Redesigning a minibinder for an antirestriction protein

The starting design is an 84-residue minibinder that lays its first strand alongside a strand of its target, an antirestriction protein from Pseudomonadota. Its other strands and a loop rest against the neighboring target helices. All the structures and binding outcomes here come from computer prediction, not from measurement.

Target sequence: MSNINVETEYPIITVQRVEDDKRMDFLPSALGADYLYGERLIFSWLRELSNDYQGGYWHYYWLSNGAFYMAPDISSKLRLVWANNFFDGEMSADAAGIVATLYGLNHLSSITHSDMLIERYHGLCQHVGHHPESSLIWRAID

Starting design: MLLEIAKKVVEKVVEEFPDLISYDYSGYHGLFMIPAENIEDVVDLIKEEVAKYSDIEVEIEADIEAPFDENGNKFVYFKLRKKN

Predicted starting complex, target first:
Amino acid sequence: MSNINVETEYPIITVQRVEDDKRMDFLPSALGADYLYGERLIFSWLRELSNDYQGGYWHYYWLSNGAFYMAPDISSKLRLVWANNFFDGEMSADAAGIVATLYGLNHLSSITHSDMLIERYHGLCQHVGHHPESSLIWRAID
Amino acid sequence: MLLEIAKKVVEKVVEEFPDLISYDYSGYHGLFMIPAENIEDVVDLIKEEVAKYSDIEVEIEADIEAPFDENGNKFVYFKLRKKN
Repeated sequence: MSNINVETEYPIITVQRVEDDKRMDFLPSALGADYLYGERLIFSWLRELSNDYQGGYWHYYWLSNGAFYMAPDISSKLRLVWANNFFDGEMSADAAGIVATLYGLNHLSSITHSDMLIERYHGLCQHVGHHPESSLIWRAID
Repeated sequence: MLLEIAKKVVEKVVEEFPDLISYDYSGYHGLFMIPAENIEDVVDLIKEEVAKYSDIEVEIEADIEAPFDENGNKFVYFKLRKKN
């Protein structure tokens, strides 16, 4: 019974897509006072990482541990390339959104010195540990 | 309703500006990355499209510096709201 998950030491993190009527409140709650710049950073990071990405509609997601991410509503895989860590790989738009959110959070927290953003970065990393594409995500942000 | 109008704004800009670098939106607001010479035309198009809806107003911020860009591209931001 080596595949039984009774011994899992990680809490279950649930994902809740933000409904249309709640979207106006999401960004200030998730990113704080600099939320417009933070969103622009996240969009810009995906553009920087993926040459083939031109744009789209984005969903917002709250995690049960208080973290969040954003991801584009795209059904095809995106190719991400980042020379700094020699990453080149294809992943779902959900995974790519998580990567962009992590880069955006790291960038914005370095500017604002926000403990909240640092905590949310690490909270999103906890979710990555259970993501179907965790290996790709870890390699992309390494 | 605001989401559907935002989608129509984005669709119109994408249709009319083949030089558009990127478009991202996440509700009733959106962001275009475009060559700087197209800023005024994109702003005018956004206003024209929103003007079709008598109960909707738009806030536009243009000529915003784009992170990572070295080619003179700029952001144009729009946000929709209902008139009260």

The binder's Tyr23 and Tyr25 pair backbone to backbone with the target's Gln54, Gly56 and Trp58. Further along, the binder's Leu31, Glu61 and Ile64 gather around the target's Arg40, while its Pro67 and Phe68 sit on the same helix, near target Ser44.

The first design makes the change p.Tyr25Asp, and predicted binding is much weaker. The aspartate keeps the backbone hydrogen bonds and still touches the target's Tyr57, but no longer packs on Gly56. Binder Tyr23 also loses its hold on target Gln54 and Gly55. Despite new polar contacts with the target's Arg47, a small charged side chain seems a poor substitute for the ring.

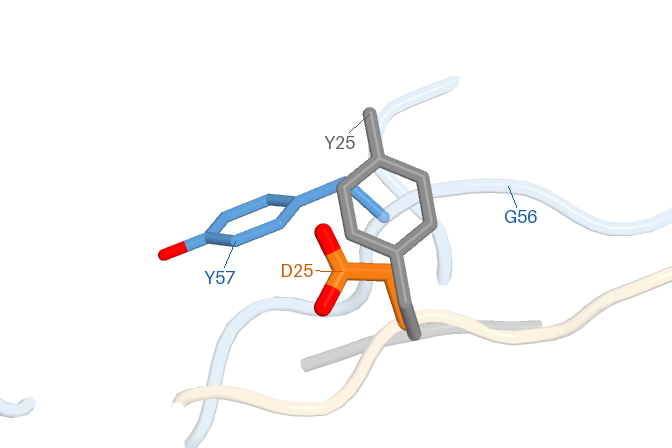
The change p.Tyr25Asp beside target Gly56 and Tyr57, with the old side chain gray, the new one orange and target residues blue. Here and below, any dashes link polar atoms that lie close in one sampled model; the description keeps to bonds found in a majority of the models.

With p.Phe75Gly, in the binder's fourth strand, predicted binding weakens. The phenylalanine only grazes the target's Ser44, and glycine makes no lasting contact. That small loss hardly explains the result, though glycine may also destabilize the binder's sheet.

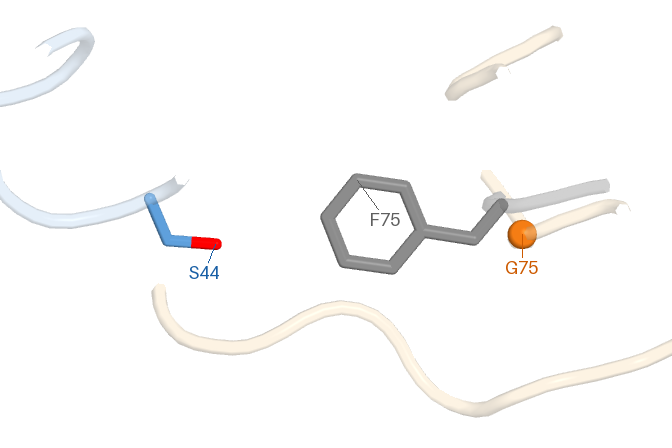
The change p.Phe75Gly near target Ser44.

Trimming the binder's first helix with p.Ile5Val leaves predicted binding about the same. Neither side chain has steady contact with the target, and the starting design remains the best design so far.

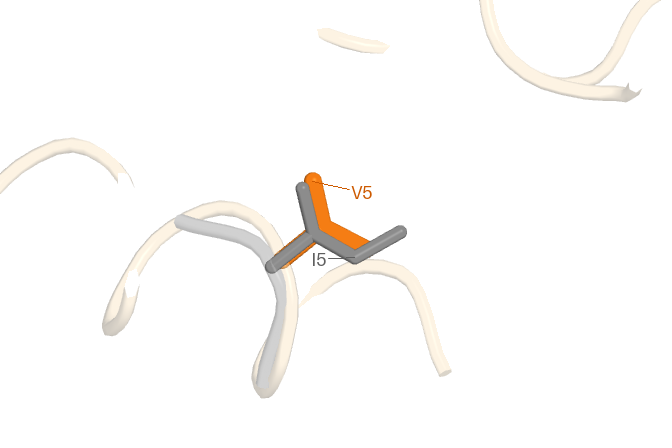
The change p.Ile5Val, with no target residue close enough to draw.

The next design combines p.Val9Arg, p.Tyr23Glu, p.Ser26Asp and p.Tyr28Lys. Predicted binding is far weaker, and the binder cannot be placed reliably. Binder Val9 had no steady target contact, but Tyr23 belonged to the paired strand, Ser26 hydrogen-bonded to target Arg23, Glu39 and Tyr60, and Tyr28 lay on target Met24. Aspartate might be repelled by Glu39, but with so many charges added together, no single cause stands out.

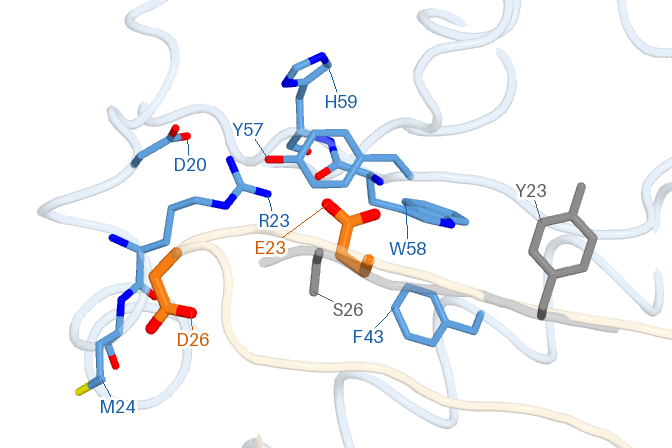
The changes p.Tyr23Glu and p.Ser26Asp laid onto the earlier pose, near target Arg23, Phe43, Tyr57 and Trp58.

A hydrophobic set, p.Ile21Phe, p.Tyr23Phe, p.Tyr28Leu and p.Phe68Met, also gives much weaker predicted binding. The new Phe21 and Leu28 keep their predecessors' partners, target Arg47 and Met24. However, binder Phe23 holds only the target's Gly56, letting go of Gln54 and Gly55, and binder Met68 misses target Glu48 and His107. Packing also thins at the binder's Leu3, Tyr25 and Leu31.

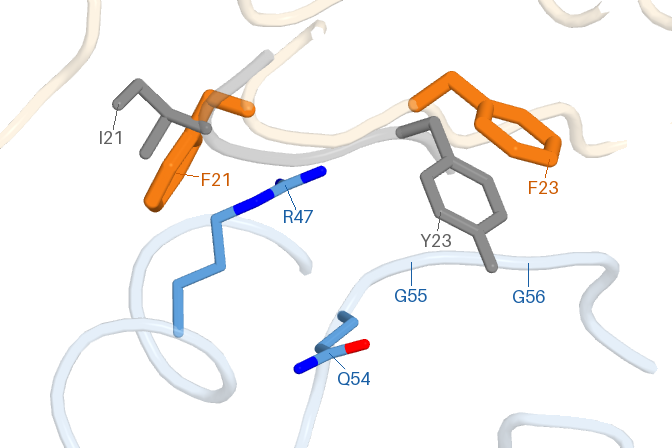
The changes p.Tyr23Phe and p.Ile21Phe beside target Arg47, Gln54, Gly55 and Gly56.

On its own, p.Phe68Met makes little difference to predicted binding and is not kept. Methionine covers the target's Ser44, Trp45 and His107, though not Glu48, while binder Pro67 trades target Ser44 for Tyr37 and Arg40. A flexible hydrophobic side chain apparently serves here, which suggests that the previous loss involved the other changes.

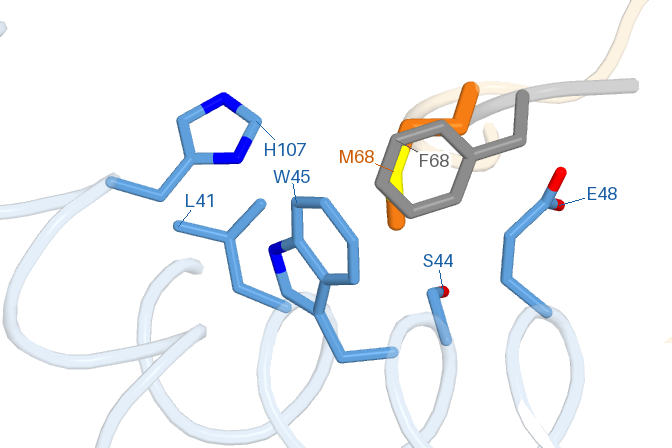
The change p.Phe68Met against target Ser44, Trp45, Glu48 and His107.

Together, p.Ser26Asp, p.Tyr28Lys, p.Ile64Ser and p.Pro67Tyr make predicted binding much weaker, with no dependable pose. Besides altering the loop that meets target Glu39 and Met24, they replace the isoleucine on target Arg40 and the proline on target Leu41 and Ser44. The aspartate and lysine also appeared in the earlier design that could not be placed, so they are suspects, though neither is isolated.

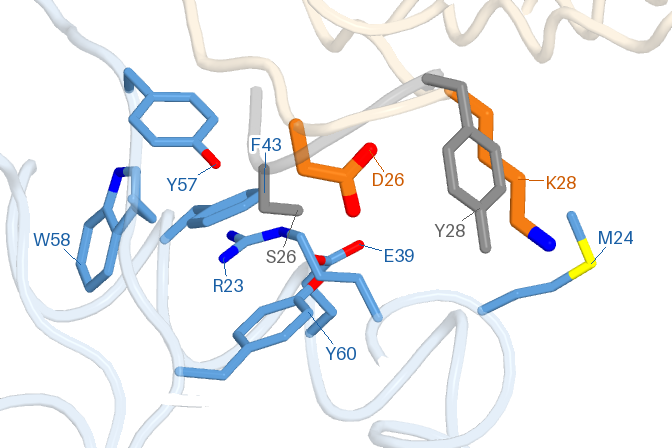
The changes p.Ser26Asp and p.Tyr28Lys laid onto the earlier pose, near target Arg23, Met24, Glu39 and Tyr60.

Predicted binding is far weaker with p.Tyr23Leu alone. Leucine retains the backbone pairing with the target's Gly56, but loses the bond to Gln54 and the packing across Gln54, Gly55 and Gly56. Glycines leave a flat, exposed stretch of backbone, which a tyrosine ring probably covers better than a branched side chain can.

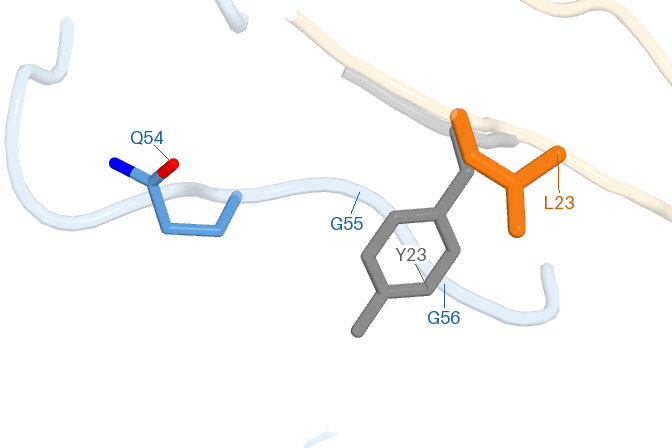
The change p.Tyr23Leu over target Gln54, Gly55 and Gly56.

When p.Asp24Asn, p.Tyr25Thr, p.His29Tyr and p.Glu61Ser come together, predicted binding is much weaker and the binder shifts. Its Asn24 loses the aspartate's hydrogen bond to target Tyr53, and its Thr25 no longer pairs with target Gly56 and Trp58. Binder position 29 swaps a hydrogen bond to target Glu39 for packing on Leu27, and serine cannot make the salt bridge to target Arg40. New contacts with the target's Asp20 apparently do not offset the disrupted pairing.

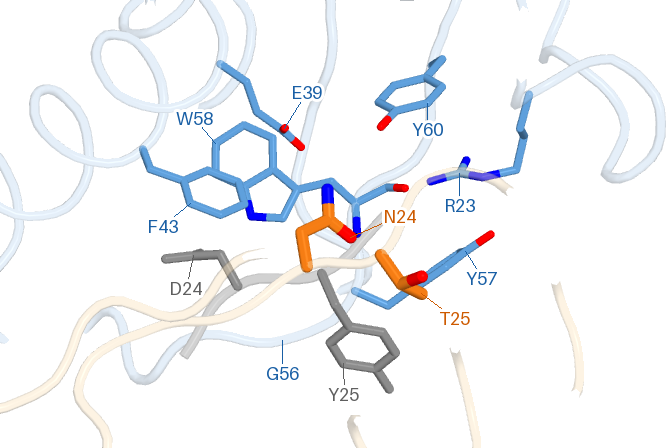
The changes p.Asp24Asn and p.Tyr25Thr near target Arg23, Phe43, Gly56, Tyr57 and Trp58.

Another design brings p.Leu3Ile, p.Tyr28Pro, p.His29Arg and p.Ile34Val, and predicted binding is stronger. Binder Ile3 keeps target Tyr57 and also reaches Asp20. Proline takes over the packing on target Met24, which binder Lys79 now joins. Arginine hydrogen-bonds to target Tyr60, whereas histidine bonded to Glu39, and binder position 34 stays clear of the target. Broader packing and a stiffer loop may help, though the credit cannot be divided. This becomes the best design so far, and all four changes carry forward.

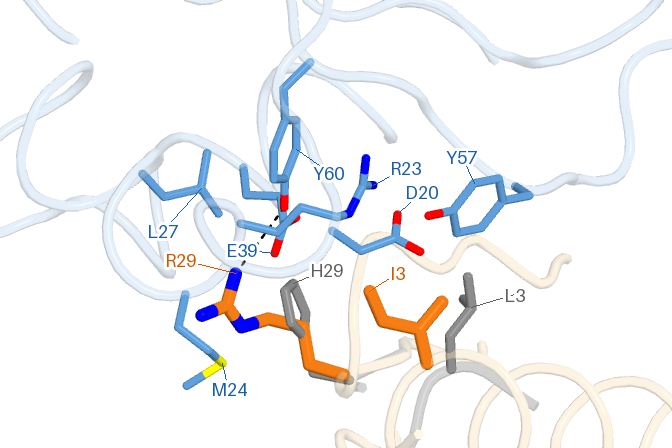
The changes p.His29Arg and p.Leu3Ile near target Asp20, Glu39, Tyr57 and Tyr60.

On that new background, p.Tyr23Glu makes predicted binding much weaker. Glutamate forms a salt bridge with the target's Arg47 but gives up the tyrosine's pairing and packing along target Gln54 to Gly56. Binder Asp24 also loses its hydrogen bond to target Trp58. An exposed charge pair seems worth less than a well-seated strand.

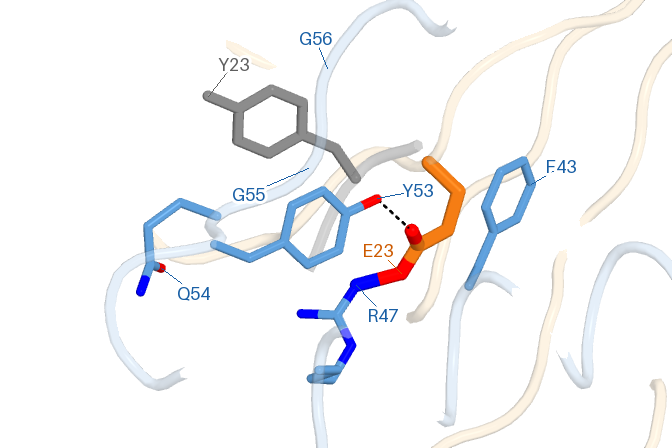
The change p.Tyr23Glu near target Arg47, Gln54, Gly55 and Gly56.

Combining p.Tyr23Glu with p.Ser26Asp, p.Pro28Lys and p.Phe68Tyr again yields far weaker predicted binding, this time without a trustworthy pose. The replaced residues touched the target's strand, Glu39, Met24 and Trp45, among others. Since the glutamate is costly alone, this says little about whether binder position 68 accepts tyrosine.

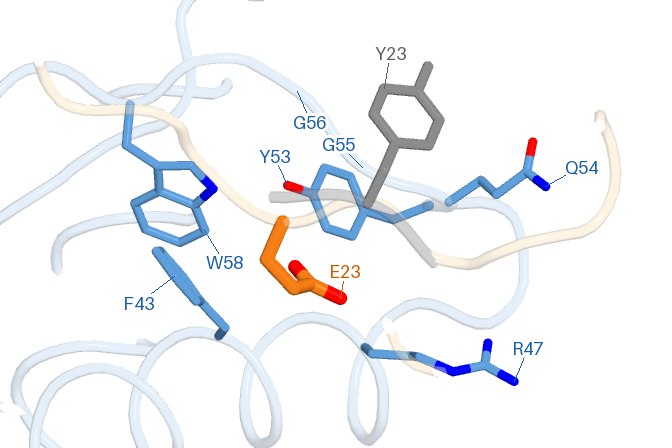
The change p.Tyr23Glu laid onto the earlier pose, near target Arg47, Gln54, Gly55 and Gly56.

For p.Leu31Val, p.Pro67Asn, p.Phe68Asp and p.Tyr77His, predicted binding is much weaker. Valine still touches target Arg40 and Phe43, and histidine still touches target Leu36, but the binder's newly polar positions 67 and 68 come away from the helix. Binder Arg29 gains a salt bridge to target Glu39 as binder Glu61 loses its own to Arg40. Uncovering the target's hydrophobic Leu41 and Trp45 is a plausible cause.

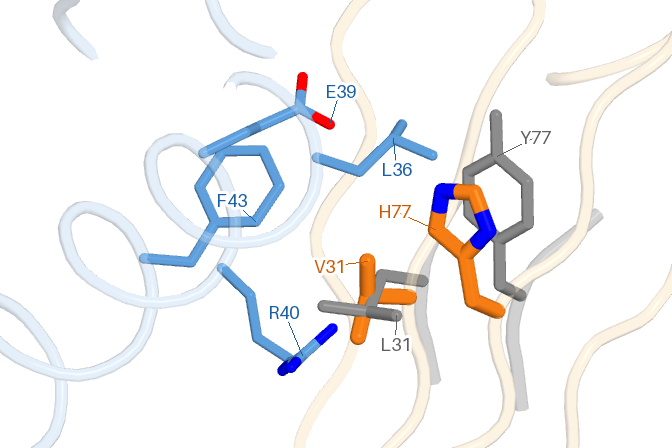
The changes p.Leu31Val and p.Tyr77His near target Leu36, Arg40 and Phe43.

In the binder's first helix, p.Lys7Leu leads to far weaker predicted binding. In the best design so far, the lysine lies against the target's Tyr57, while leucine makes no steady contact. Lysine's longer reach may matter, but this contact alone does not readily explain so large an effect.

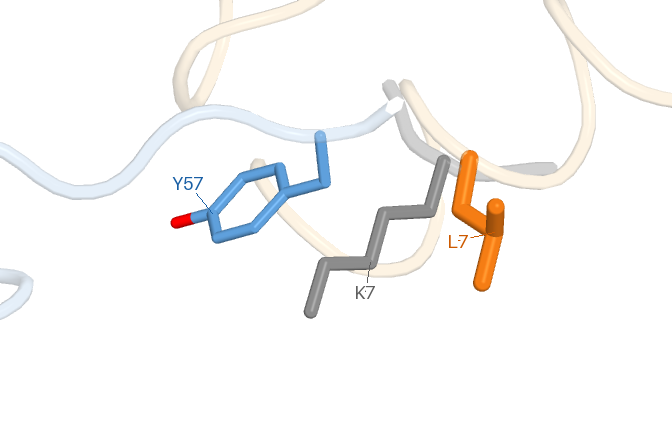
The change p.Lys7Leu beside target Tyr57.

The loop change p.Pro67Leu strengthens predicted binding. Proline rested on the target's Leu41 and Ser44, and leucine extends that contact to Tyr37 and Arg40. There is also a new backbone hydrogen bond from this position to target Arg47, which binder Met33 now packs against. The larger side chain probably fills the helix surface more fully, and removing proline may let the loop settle. This is now the best design so far.

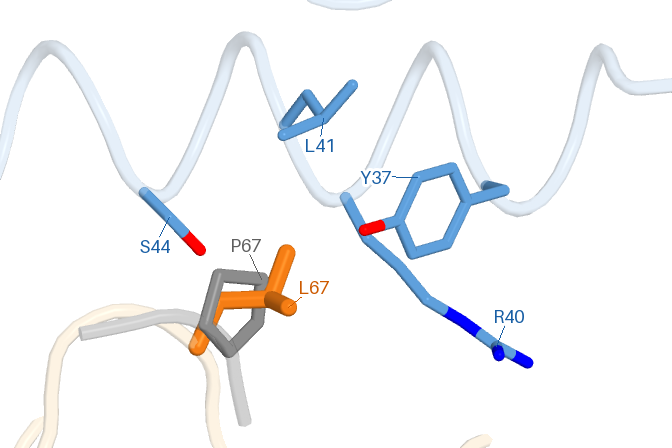
The change p.Pro67Leu against target Tyr37, Arg40, Leu41 and Ser44.

After p.Arg29Ala, predicted binding is essentially unchanged. The arginine, which by now hydrogen-bonds to the backbone of target Met24, gives way to a residue with no steady contact, and binder Ser26 loses its backbone bonds to target Arg23 and Tyr60. These bonds appear dispensable, although the change is not adopted.

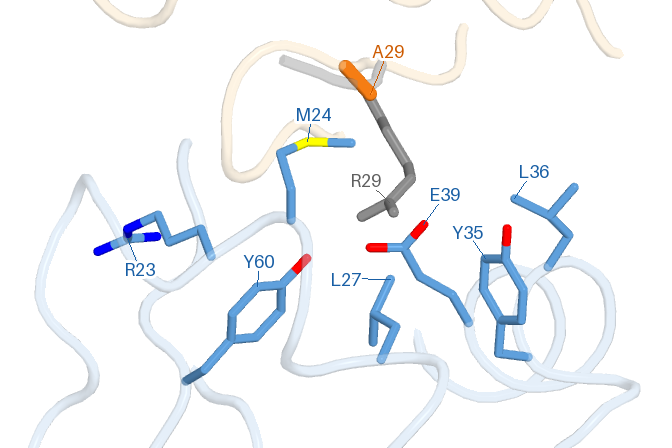
The change p.Arg29Ala near target Arg23, Met24, Glu39 and Tyr60.

A design with p.Asp24Pro, p.Tyr25Leu, p.Arg29Val and p.Phe68Ile has much weaker predicted binding and no reliable placement. It removes the aspartate bonded to target Tyr53 and Trp58, the tyrosine on Gly56 and Tyr57, the arginine at Met24 and the ring on Trp45. Proline lacks a backbone hydrogen and tends to distort strands, making it a likely, though unproven, contributor.

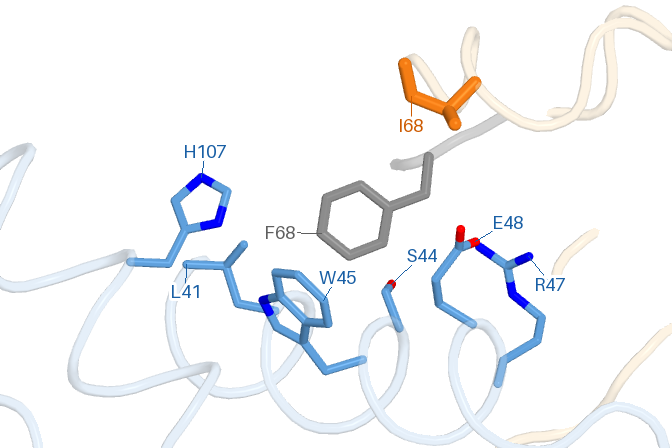
The change p.Phe68Ile laid onto the earlier pose, near target Ser44, Trp45, Glu48 and His107.

Predicted binding also falls sharply with p.Ser22Trp, p.Tyr23Asp, p.Ser26Met and p.Gly27Glu. Two binder positions that hardly reached the target gain contacts: tryptophan packs on target Phe43 and Arg47, and glutamate forms a salt bridge with target Arg23. But aspartate only brushes the target's glycines, and methionine loses serine's hydrogen bonds to target Arg23, Glu39 and Tyr60. Binder Leu20, Asp24 and Glu61 lose polar contacts too, so the additions seem unable to pay for a loosened strand.

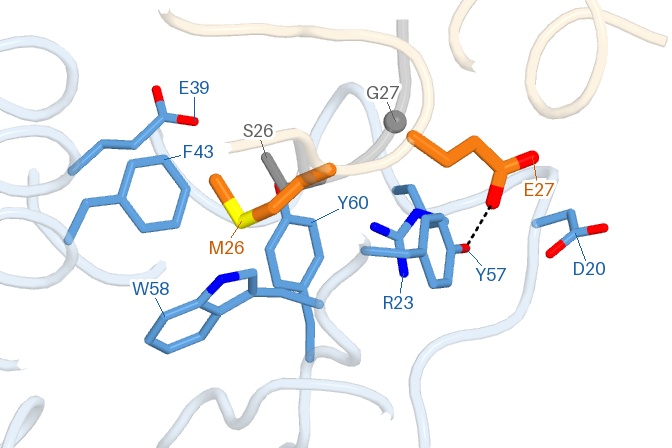
The changes p.Ser26Met and p.Gly27Glu near target Arg23, Glu39, Tyr57 and Tyr60.

With p.Leu67Phe, predicted binding holds roughly steady, so leucine stays. Phenylalanine covers the same target residues, Tyr37, Arg40, Leu41 and Ser44, and keeps the backbone bond to Arg47. The site appears to accept either large hydrophobic side chain.

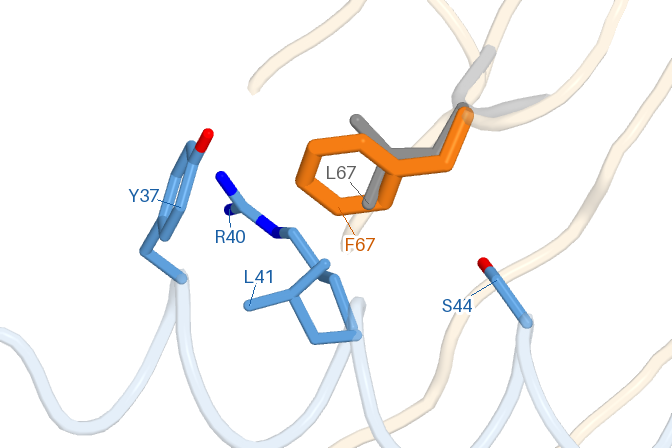
The change p.Leu67Phe against target Tyr37, Arg40, Leu41 and Ser44.

The best design overall carries p.Leu3Ile, p.Tyr28Pro, p.His29Arg, p.Ile34Val and p.Pro67Leu. Its predicted binding is much stronger than that of the starting design, and its interface is modelled with confidence.

Final design: MLIEIAKKVVEKVVEEFPDLISYDYSGPRGLFMVPAENIEDVVDLIKEEVAKYSDIEVEIEADIEALFDENGNKFVYFKLRKKN

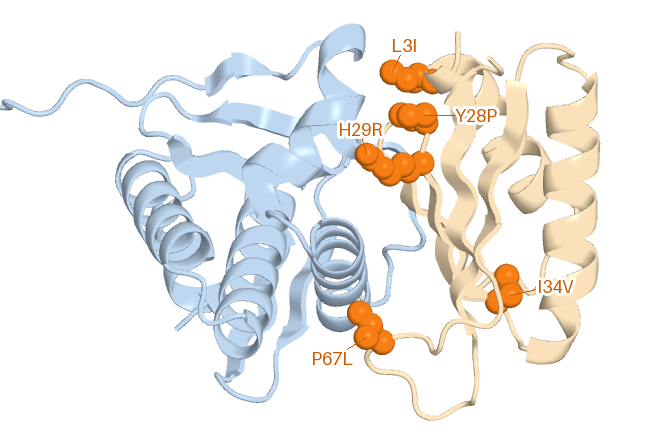
The whole final complex, with the target pale blue, the binder pale orange and side chains that differ from the start as orange spheres.

For this target, the predictions favor a binder strand paired with target Gln54 to Trp58, with tyrosines at binder positions 23 and 25 covering the glycines and Tyr57. They favor keeping the binder's Lys7, along with its small hydrogen-bonding Asp24 and Ser26, although those two were only changed in groups. On the target helix running from Tyr37 to Glu48, they favor sizeable hydrophobic side chains: leucine or phenylalanine at binder position 67, and phenylalanine or methionine at 68. Binder positions 5 and 29 tolerate smaller residues. The things to avoid are leucine or glutamate in place of binder Tyr23, aspartate in place of Tyr25, glycine at 75 and, probably, small polar residues at 67 and 68. New salt bridges do not rescue predicted binding in any design that loosens the strand pairing.